Nanobody design against a Gilvibacter DUF192 domain-containing protein

A tyrosine sits at the heart of this site on the target, a DUF192 domain-containing protein from Gilvibacter. It lies just past the end of a short strand, within reach of all three CDR loops of the starting nanobody.

Target: MRRIIYCGFTLALLLSSCKDTSDANKSVTTTEISFTKEGDLTIVKPDSIGSIQIDIEVADNDYERQTGLMYRNSMEEKQGMLFIMDEERQQAFYMKNTRFPLDIIYVGSDQKVVSIQKNAQPLNTSSLPSGAPAKYVLELNGGLTDKWNIKPGDSLSWQIQ

Starting nanobody: DVQLVESGGGSVQAGGSLRLSCAASGRTSSLFEMAWFRQAPGKEREFVVAIFLSDGITSYADSVKGRFTISVDNAKDTVYLQMNSLKPEDTAVYYCAAAEKTYGRIFSYKYWGLGTQVTVSS

Structure prediction before any mutation:
């Protein structure tokens, strides 16, 4: 009784799921973790001219910080992830299970950018250190800190919804 | 709960070599990465090199690539820094640091040694 019932239902469900995933075009991301806006973030220049506004997800508990942007295939240009650490320390990231390039922006407890690891490459497990103590980390698509001229000394301001 | 003890610092002439050691003790099974940082007088502490304890993947600051080599003896919970072709600019207190994995792709340098002085005279 137990073996016959499980085999029949399990195989049918698996085939349906695999077929949907394998037949989807690149515009369908049903196998990905989608971006869910959790706040607004502004990157503020010292003179307040040319500030940049983006949508953010926020990683501020153990579960969210554990996954981060791992296993995602893409992110829109005006999207990012803000990590809020428990303590301001020398931090490091690597690109384990990360499938697209990132700019990793390290931010002090005063909300000022302290350093940037530019264009971190997918799946690279080399250490990408902050170089200075960081309380927050903002991850953007690779190349955007150059495109937007984001530099140490710029400030972050955000509202969590 | 983790202690880090540096040794091997000293004075050398420019172009010389030194080998630093950092022995870890205590709850060393929690350690993910060990690293060297340095701080010259009046400057911020800066990253020099790191090594992942499980697979030996290394990361070097550009200023030391090709001159410095990190290695690990996992049986002794000890990392070594071979410093060759030393320059006066390498003069600093060298700190051993160790990181625990905190969140997936994130790790924090929680443990620090007291440092060992390296002086390179011209």
């Amino acid at each position: 009784m137990r073996r016959i019932i499980y085999c029949g239902f399990t195989l049918a469900l698996l085939l349906s799921s695999c077929k949907d995933t394998s037949d989807a075009n690149k515009s369908v991301t049903t196998t990905e973790i989608s971006f869910t806006k959790e706040g607004d973030l502004t990157i503020v220049k010292p003179d307040s001219i040319g500030s940049i506004q983006i949508d953010i997800e926020v990683a501020d508990n153990d579960y969210e910080r554990q996954t981060g942007l791992m296993y995602r295939n893409s992110m829109e240009e005006k999207q990012g992830m803000l990590f809020i650490m428990d303590e301001e320390r020398q931090q490091a990231f690597y690109m384990k299970n990360t499938r697209f390039p990132l700019d990793i922006i390290y931010v002090g407890s005063d909300q000022k950018v302290v350093s940037i690891q530019k264009n971190a490459q997918p799946l690279n497990t080399s250490s990408l250190p902050s170089g200075a103590p960081a309380k927050y980390v903002l991850e953007l698509n690779g190349g955007l800190t150059d495109k937007w001229n984001i530099k140490p000394g710029d400030s972050l301001s955000w509202q969590i919804q | 709960d983790v202690q880090l003890v540096e040794s091997g610092g000293g004075s050398v002439q420019a172009g010389g070599s030194l080998r630093l050691s950092c022995a870890a003790s205590g709850r060393t099974s929690s350690l993910f990465e060990m690293a060297w940082f340095r701080q010259a007088p009046g400057k911020e502490r800066e990253f020099v090199v790191a090594i992942f304890l499980s697979d030996g993947i290394t990361s070097y600051a550009d200023s030391v690539k090709g001159r410095f080599t990190i290695s690990v003896d996992n049986a002794k919970d000890t990392v070594y820094l071979q410093m060759n072709s030393l320059k006066p600019e390498d003069t600093a207190v060298y700190y051993c640091a160790a990181a625990e994995k905190t969140y997936g792709r994130i790790f924090s340098y929680k443990y620090w040694g007291l440092g060992t002085q390296v002086t390179v005279s011209s």

The tyrosine is the target's Y94. The binder's CDR3 pairs backbone to backbone with target Q90, A92 and Y94, while CDR1 and CDR2 reach the target loop around S127. Numbering is sequential along each chain and follows no antibody scheme. All structures here are computed, and the effect of each substitution is inferred from those models, not measured. Each step alters the binder and is compared with the baseline, the best design up to that point.

Step 1. With K101->E installed in CDR3, the nanobody is predicted to be an inferior binder. Lysine and glutamate alike only graze target Y94. Nearby, the backbone of binder G104 gains a hydrogen bond to Y94, and binder F107 loses touch with target F93. These small shifts do not clearly explain the decline, and the baseline stands.

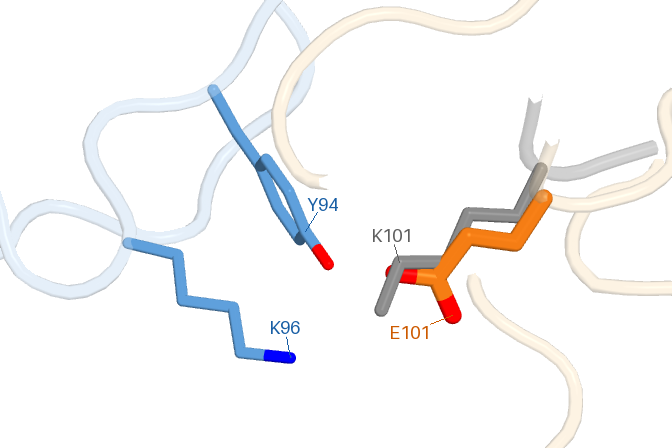
K101->E beside target Y94 and K96, with the old side chain gray, the new one orange and target residues blue. Only one of the repeated predictions is pictured each time, with dashes for its possible hydrogen bonds; only those that persist from model to model count as bonds in the text.

Step 2. The forecast for Y103->E, R105->K and S108->N together, all in CDR3, is a major setback. In the baseline, Y103 lies against target D62, R65 and Q66, and S108 hydrogen-bonds to target Q91. R105 nestles among target M70, F93, Y94 and M95, with hydrogen bonds to Y94 and T98 and a salt bridge to E139. The variant cannot be placed reliably, so no single substitution can be blamed, and all are dropped.

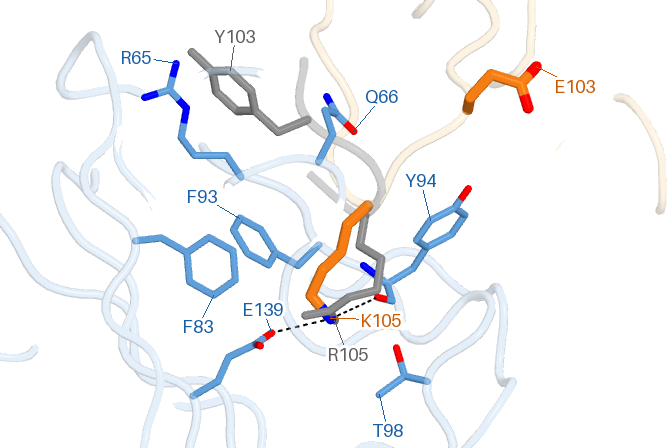
R105->K and Y103->E, with target residues including R65, Q66, Y94 and E139.

Step 3. Given Y103->Q, predicted binding drops. Where the tyrosine rests on target D62, R65 and Q66, glutamine merely brushes Q66 and K96. Binder I106 and F107 also lose target F83 and F93, respectively. The broad ring probably helps seat this stretch of CDR3 in a way a slim amide cannot, and the tyrosine stays.

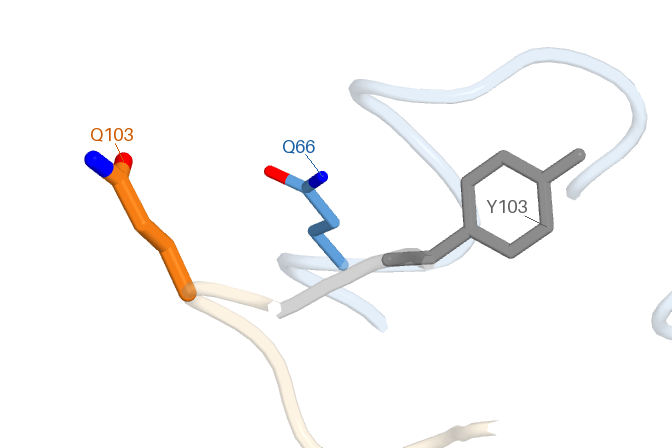
Y103->Q near target Q66, with the old binder laid onto the new pose.

Step 4. Carrying F52->I in CDR2, the binder is expected to bind less well than the baseline. Phenylalanine spans target Y94 and S127, whereas isoleucine only skims T125. Binder F107 trades target F93 for Y94, and binder R105 loses target M95. The shorter, branched side chain seems to lack the necessary reach and is not kept.

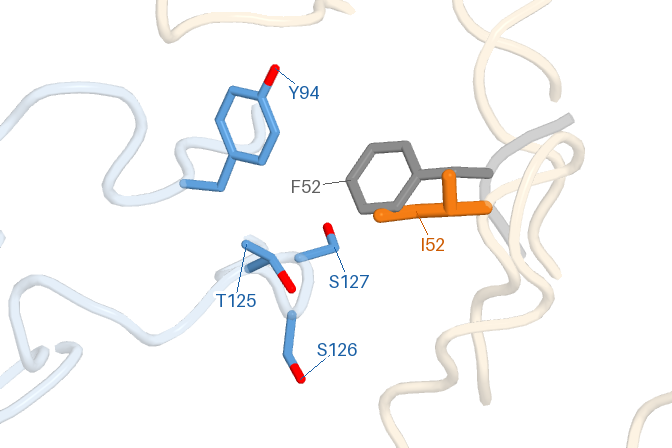
F52->I with target Y94, T125, S126 and S127.

Step 5. With I106->P in CDR3, the model points to an inferior binder. Isoleucine sits against a hydrophobic patch of target F83, M85 and F93. Proline retains F93 and meets R65 but leaves F83 and M85, while its neighbours R105 and F107 lose target M95 and F93. Its compact ring probably covers the patch poorly and may constrain the loop. The baseline is unchanged.

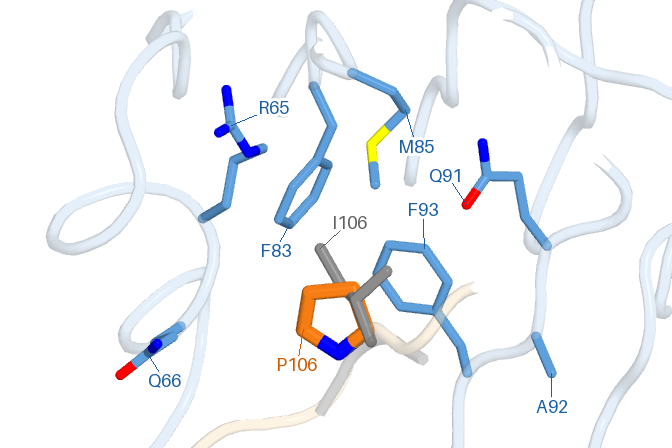
I106->P with target residues including R65, F83, M85 and F93.

Step 6. For Y109->P in CDR3, the prediction is a severe setback. The tyrosine pairs its backbone with target Q90 and lays its side chain against Q90 and A92. The proline variant yields no trustworthy pose and is discarded. Proline lacks both the aromatic ring and the backbone NH used in strand pairing, and either loss could matter.

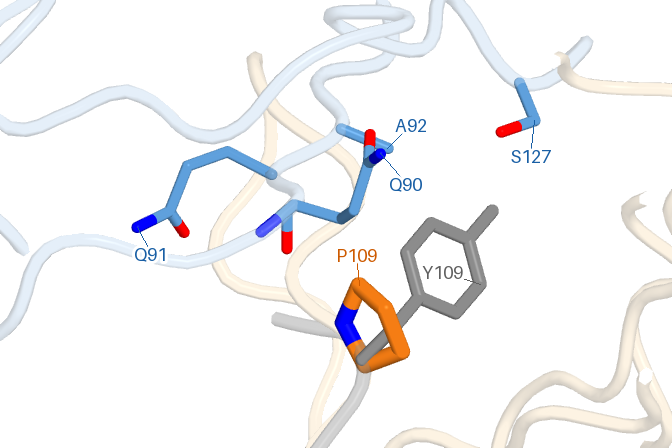
Y109->P near target Q90, Q91 and A92, with the variant laid onto the earlier design's pose.

Step 7. Given T102->G in CDR3, computed binding stays about level. Neither residue makes lasting contact with the target, which is probably why the side chain can go at little cost. Binder R105 gains target L69 while losing M95 and a hydrogen bond to the Y94 backbone. With no clear gain, the baseline keeps its threonine.

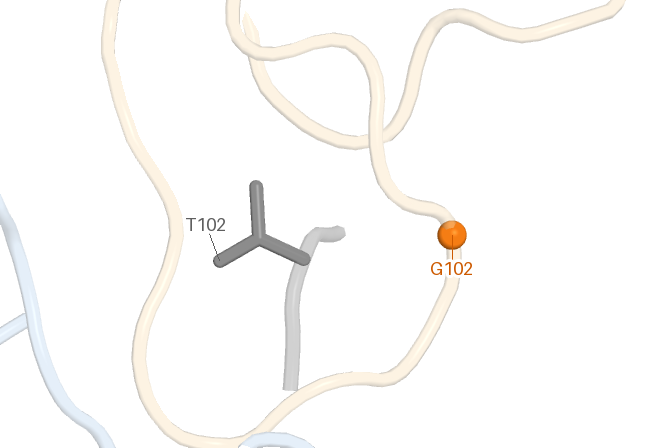
T102->G, with the old binder laid onto the new pose and no target residue close enough to draw.

Step 8. Carrying I57->T in CDR2, the binder shows improved predicted binding. Isoleucine presses on target T125, while threonine only lightly touches T125 and S126. In CDR3, F107 gains contact with target Y94, and Y109 with target Q91. A smaller, polar residue may suit this hydroxyl-rich loop and let CDR3 settle closer. This design becomes the baseline.

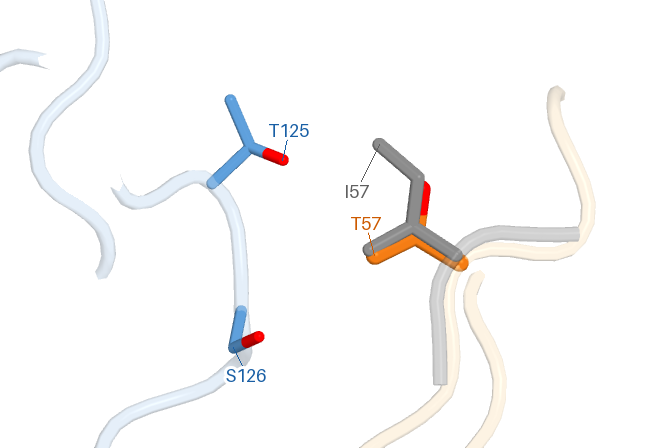
I57->T beside target T125 and S126.

Step 9. With S59->G in CDR2 and R105->M and S108->T in CDR3, the nanobody is modelled as a far inferior binder. Glycine removes the hydroxyl that S59 offers the backbone of target S127. Methionine cannot reproduce the arginine's bonds to target T98 and E139, and threonine adds a branch where S108 bonds to target Q91. No dependable pose emerges to separate these effects, and the set is rejected.

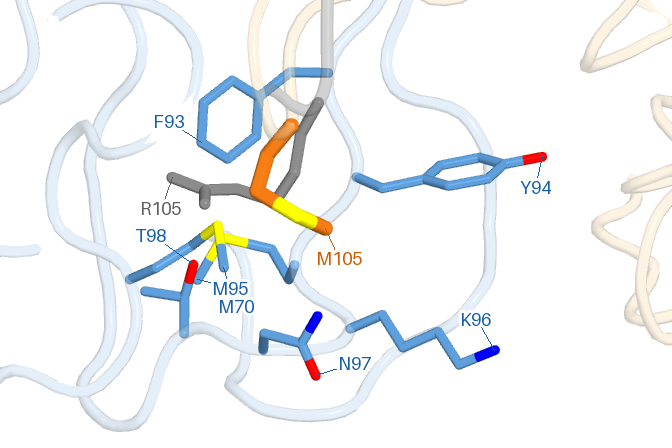
R105->M with target residues including M70, F93, Y94, M95 and T98.

Step 10. The computed result for Y103->K is a large setback. Both side chains touch target Q66, but with lysine, binder I106 loses target F83 and binder Y109 loses target Q91. As with glutamine, a flexible chain appears to be a poor stand-in for the ring, although the contacts do not account for the size of the drop. Y103 remains.

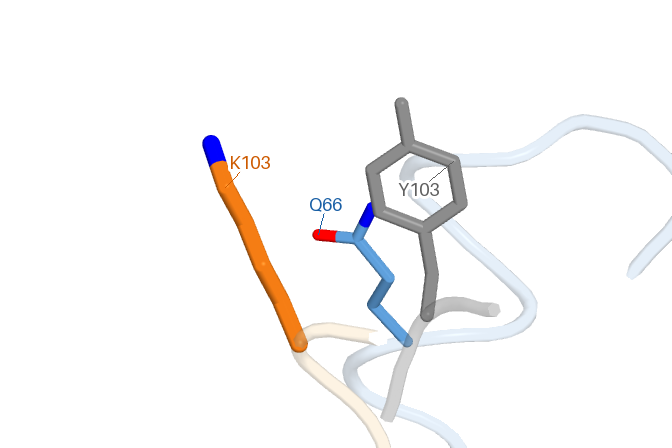
Y103->K near target Q66, with the old binder laid onto the new pose.

Step 11. Given E33->S in CDR1 with F107->M and S108->N in CDR3, predicted binding drops sharply. In the baseline, E33 hydrogen-bonds to target S127, F107 lies against target A92 and Y94, and S108 bonds to target Q91. The variant's placement is too uncertain to interpret, and it is set aside. Every variant altering S108 has fared this way, but each carries other substitutions, so the serine's importance is only suggested.

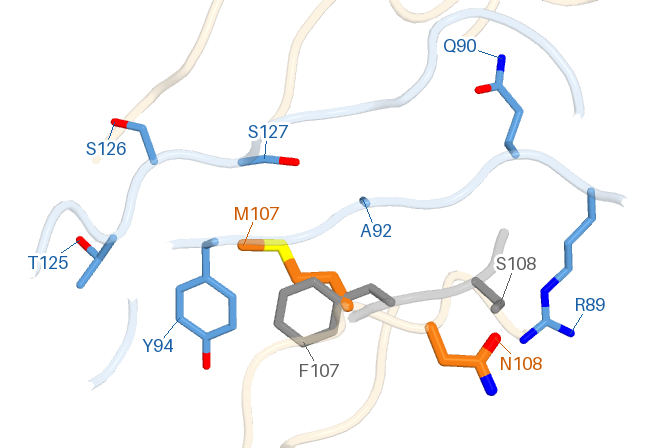
F107->M and S108->N with target residues including Q90, A92, Y94 and S127.

Step 12. Carrying F52->K, K101->E and R105->G, the binder is predicted to improve on the baseline. K52 keeps the contact with target Y94 and adds hydrogen bonds to S127 and the T125 backbone, combining reach with a polar tip. E101 hydrogen-bonds to target Y94, where lysine has no stable contact. G105 gives up all the arginine's side-chain interactions, including the salt bridge to target E139, yet preserves the backbone pairing with Y94. Since K101->E alone is unfavorable in step 1, its effect probably depends on its surroundings. The credit belongs to the set, which forms the new baseline.

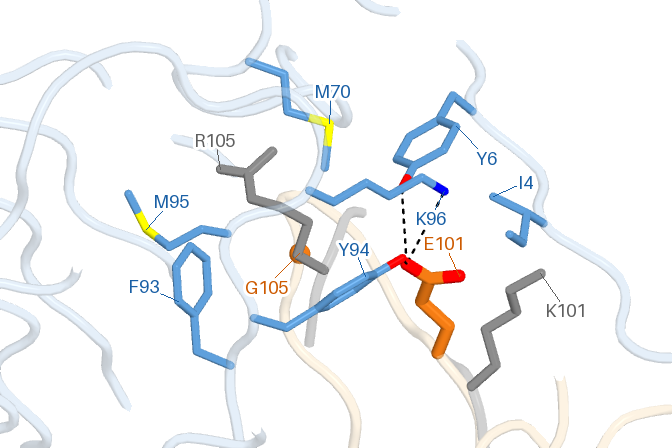
R105->G and K101->E with target residues including M70, F93, Y94 and K96.

Step 13. With F107->L installed, the nanobody is expected to be a superior binder. Leucine keeps the backbone bond to target A92 and the side-chain contacts with A92 and Y94, but sheds those with F93 and S127. Binder Y103 and I106 also lose target A59 and F93, respectively. A smaller hydrophobic group may fit more comfortably, though the lost contacts do not themselves explain a gain. L107 joins the baseline.

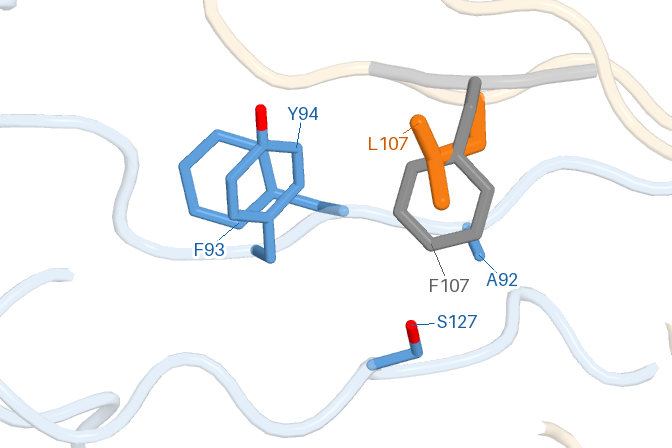
F107->L with target A92, F93, Y94 and S127.

Step 14. For Y109->K, the forecast is a major setback. The tyrosine lies along target Q90, Q91 and A92, and the lysine variant finds no reliable placement. Unlike proline, lysine can still donate a backbone hydrogen bond, so the ring itself probably matters. A positive charge near target R89 may add to the cost. The tyrosine is retained.

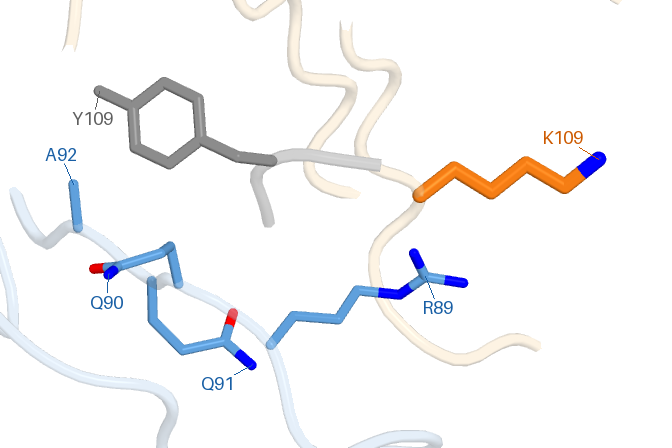
Y109->K near target R89, Q90, Q91 and A92, with the variant laid onto the earlier design's pose.

Step 15. Given E33->D, K52->R and E101->N, modelled binding stays roughly level. The shorter D33 only grazes target S127. R52 keeps target Y94 and the bond to the T125 backbone, but not the bond to S127. N101 still hydrogen-bonds to target Y94, without the salt bridge that E101 makes to target K96 in the current baseline. Binder Y109 also loses target Q91 and A92. The surviving contacts seem sufficient, but the set is not adopted.

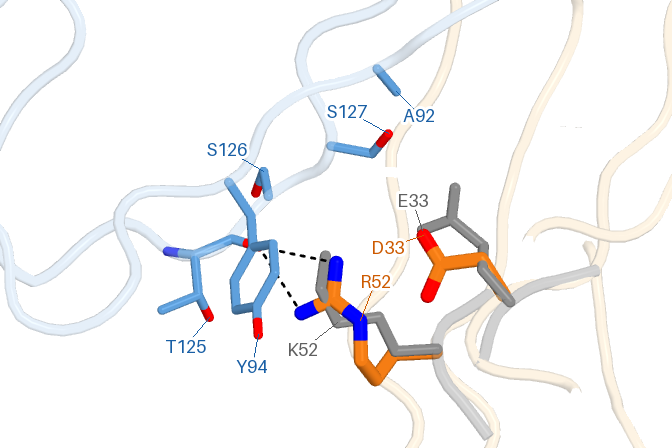
K52->R and E33->D with target residues including Y94, T125 and S127.

Step 16. Carrying I106->L, the binder is essentially unchanged in predicted binding. Both isomers contact target F83, M85 and V137, and leucine also reaches F93. The patch apparently accepts either shape of a mid-sized aliphatic side chain. The baseline keeps isoleucine.

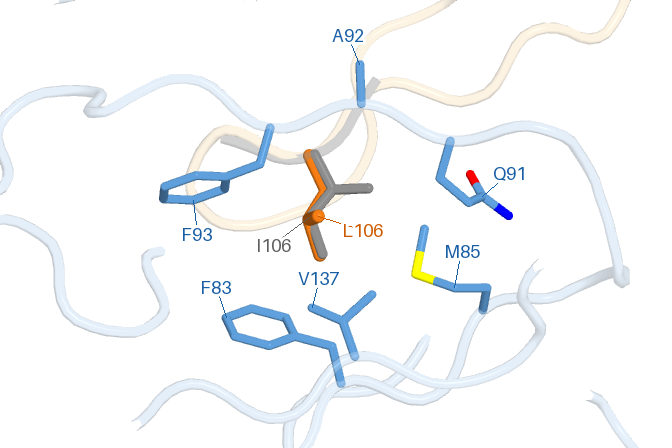
I106->L with target residues including F83, M85, F93 and V137.

Step 17. With E33->A, the model indicates an inferior binder. Alanine loses the glutamate's hydrogen bond to target S127, and binder K52 loses its bonds to S127 and the T125 backbone. Binder T57 gains target T125, while binder Y109 loses target Q91. An acidic residue here may help position the basic one at 52, which would also fit the tolerated aspartate and arginine of step 15. E33 stays.

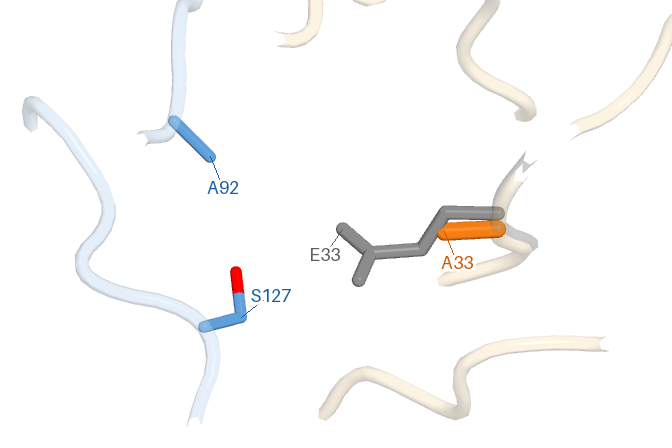
E33->A near target A92 and S127.

The best design overall comes from step 13 and carries F52->K, I57->T, K101->E, R105->G and F107->L. It is predicted to bind far better than the starting nanobody, and its interface is modelled with confidence.

Final nanobody: DVQLVESGGGSVQAGGSLRLSCAASGRTSSLFEMAWFRQAPGKEREFVVAIKLSDGTTSYADSVKGRFTISVDNAKDTVYLQMNSLKPEDTAVYYCAAAEETYGGILSYKYWGLGTQVTVSS

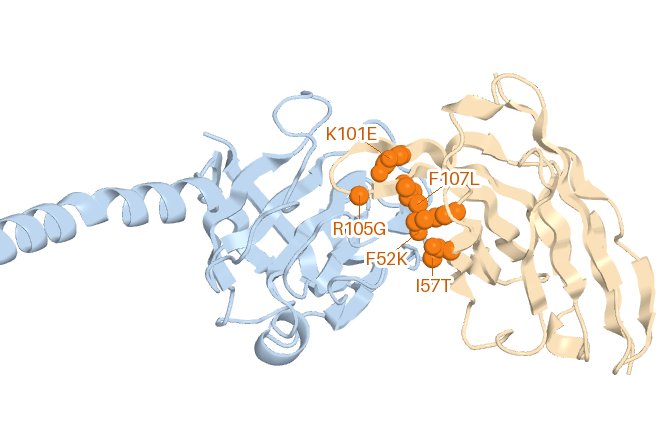
The whole final complex, with the target pale blue, the binder pale orange and the side chains that differ from the start as orange spheres.

The predictions favor a CDR3 whose backbone at 105, 107 and 109 pairs with target Y94, A92 and Q90. Along it, they favor tyrosine at 103, which ends up against target D60, N61, Q66, F83 and M85, and isoleucine or leucine at 106 for the hydrophobic patch. Leucine is preferred to phenylalanine at 107, and tyrosine at 109. Serine at 108, bonded to target Q91, is the cautious choice.

Toward the target's T125 to S127 loop, the models favor polar partners: glutamate at 33, a long basic side chain at 52 and threonine at 57. The support for K52 comes as a package with G105 and with E101, which engages target Y94 and K96. The substitutions to avoid, on these predictions, are proline at 106 or 109, lysine at 103 or 109, glutamine at 103, isoleucine at 52 and alanine at 33.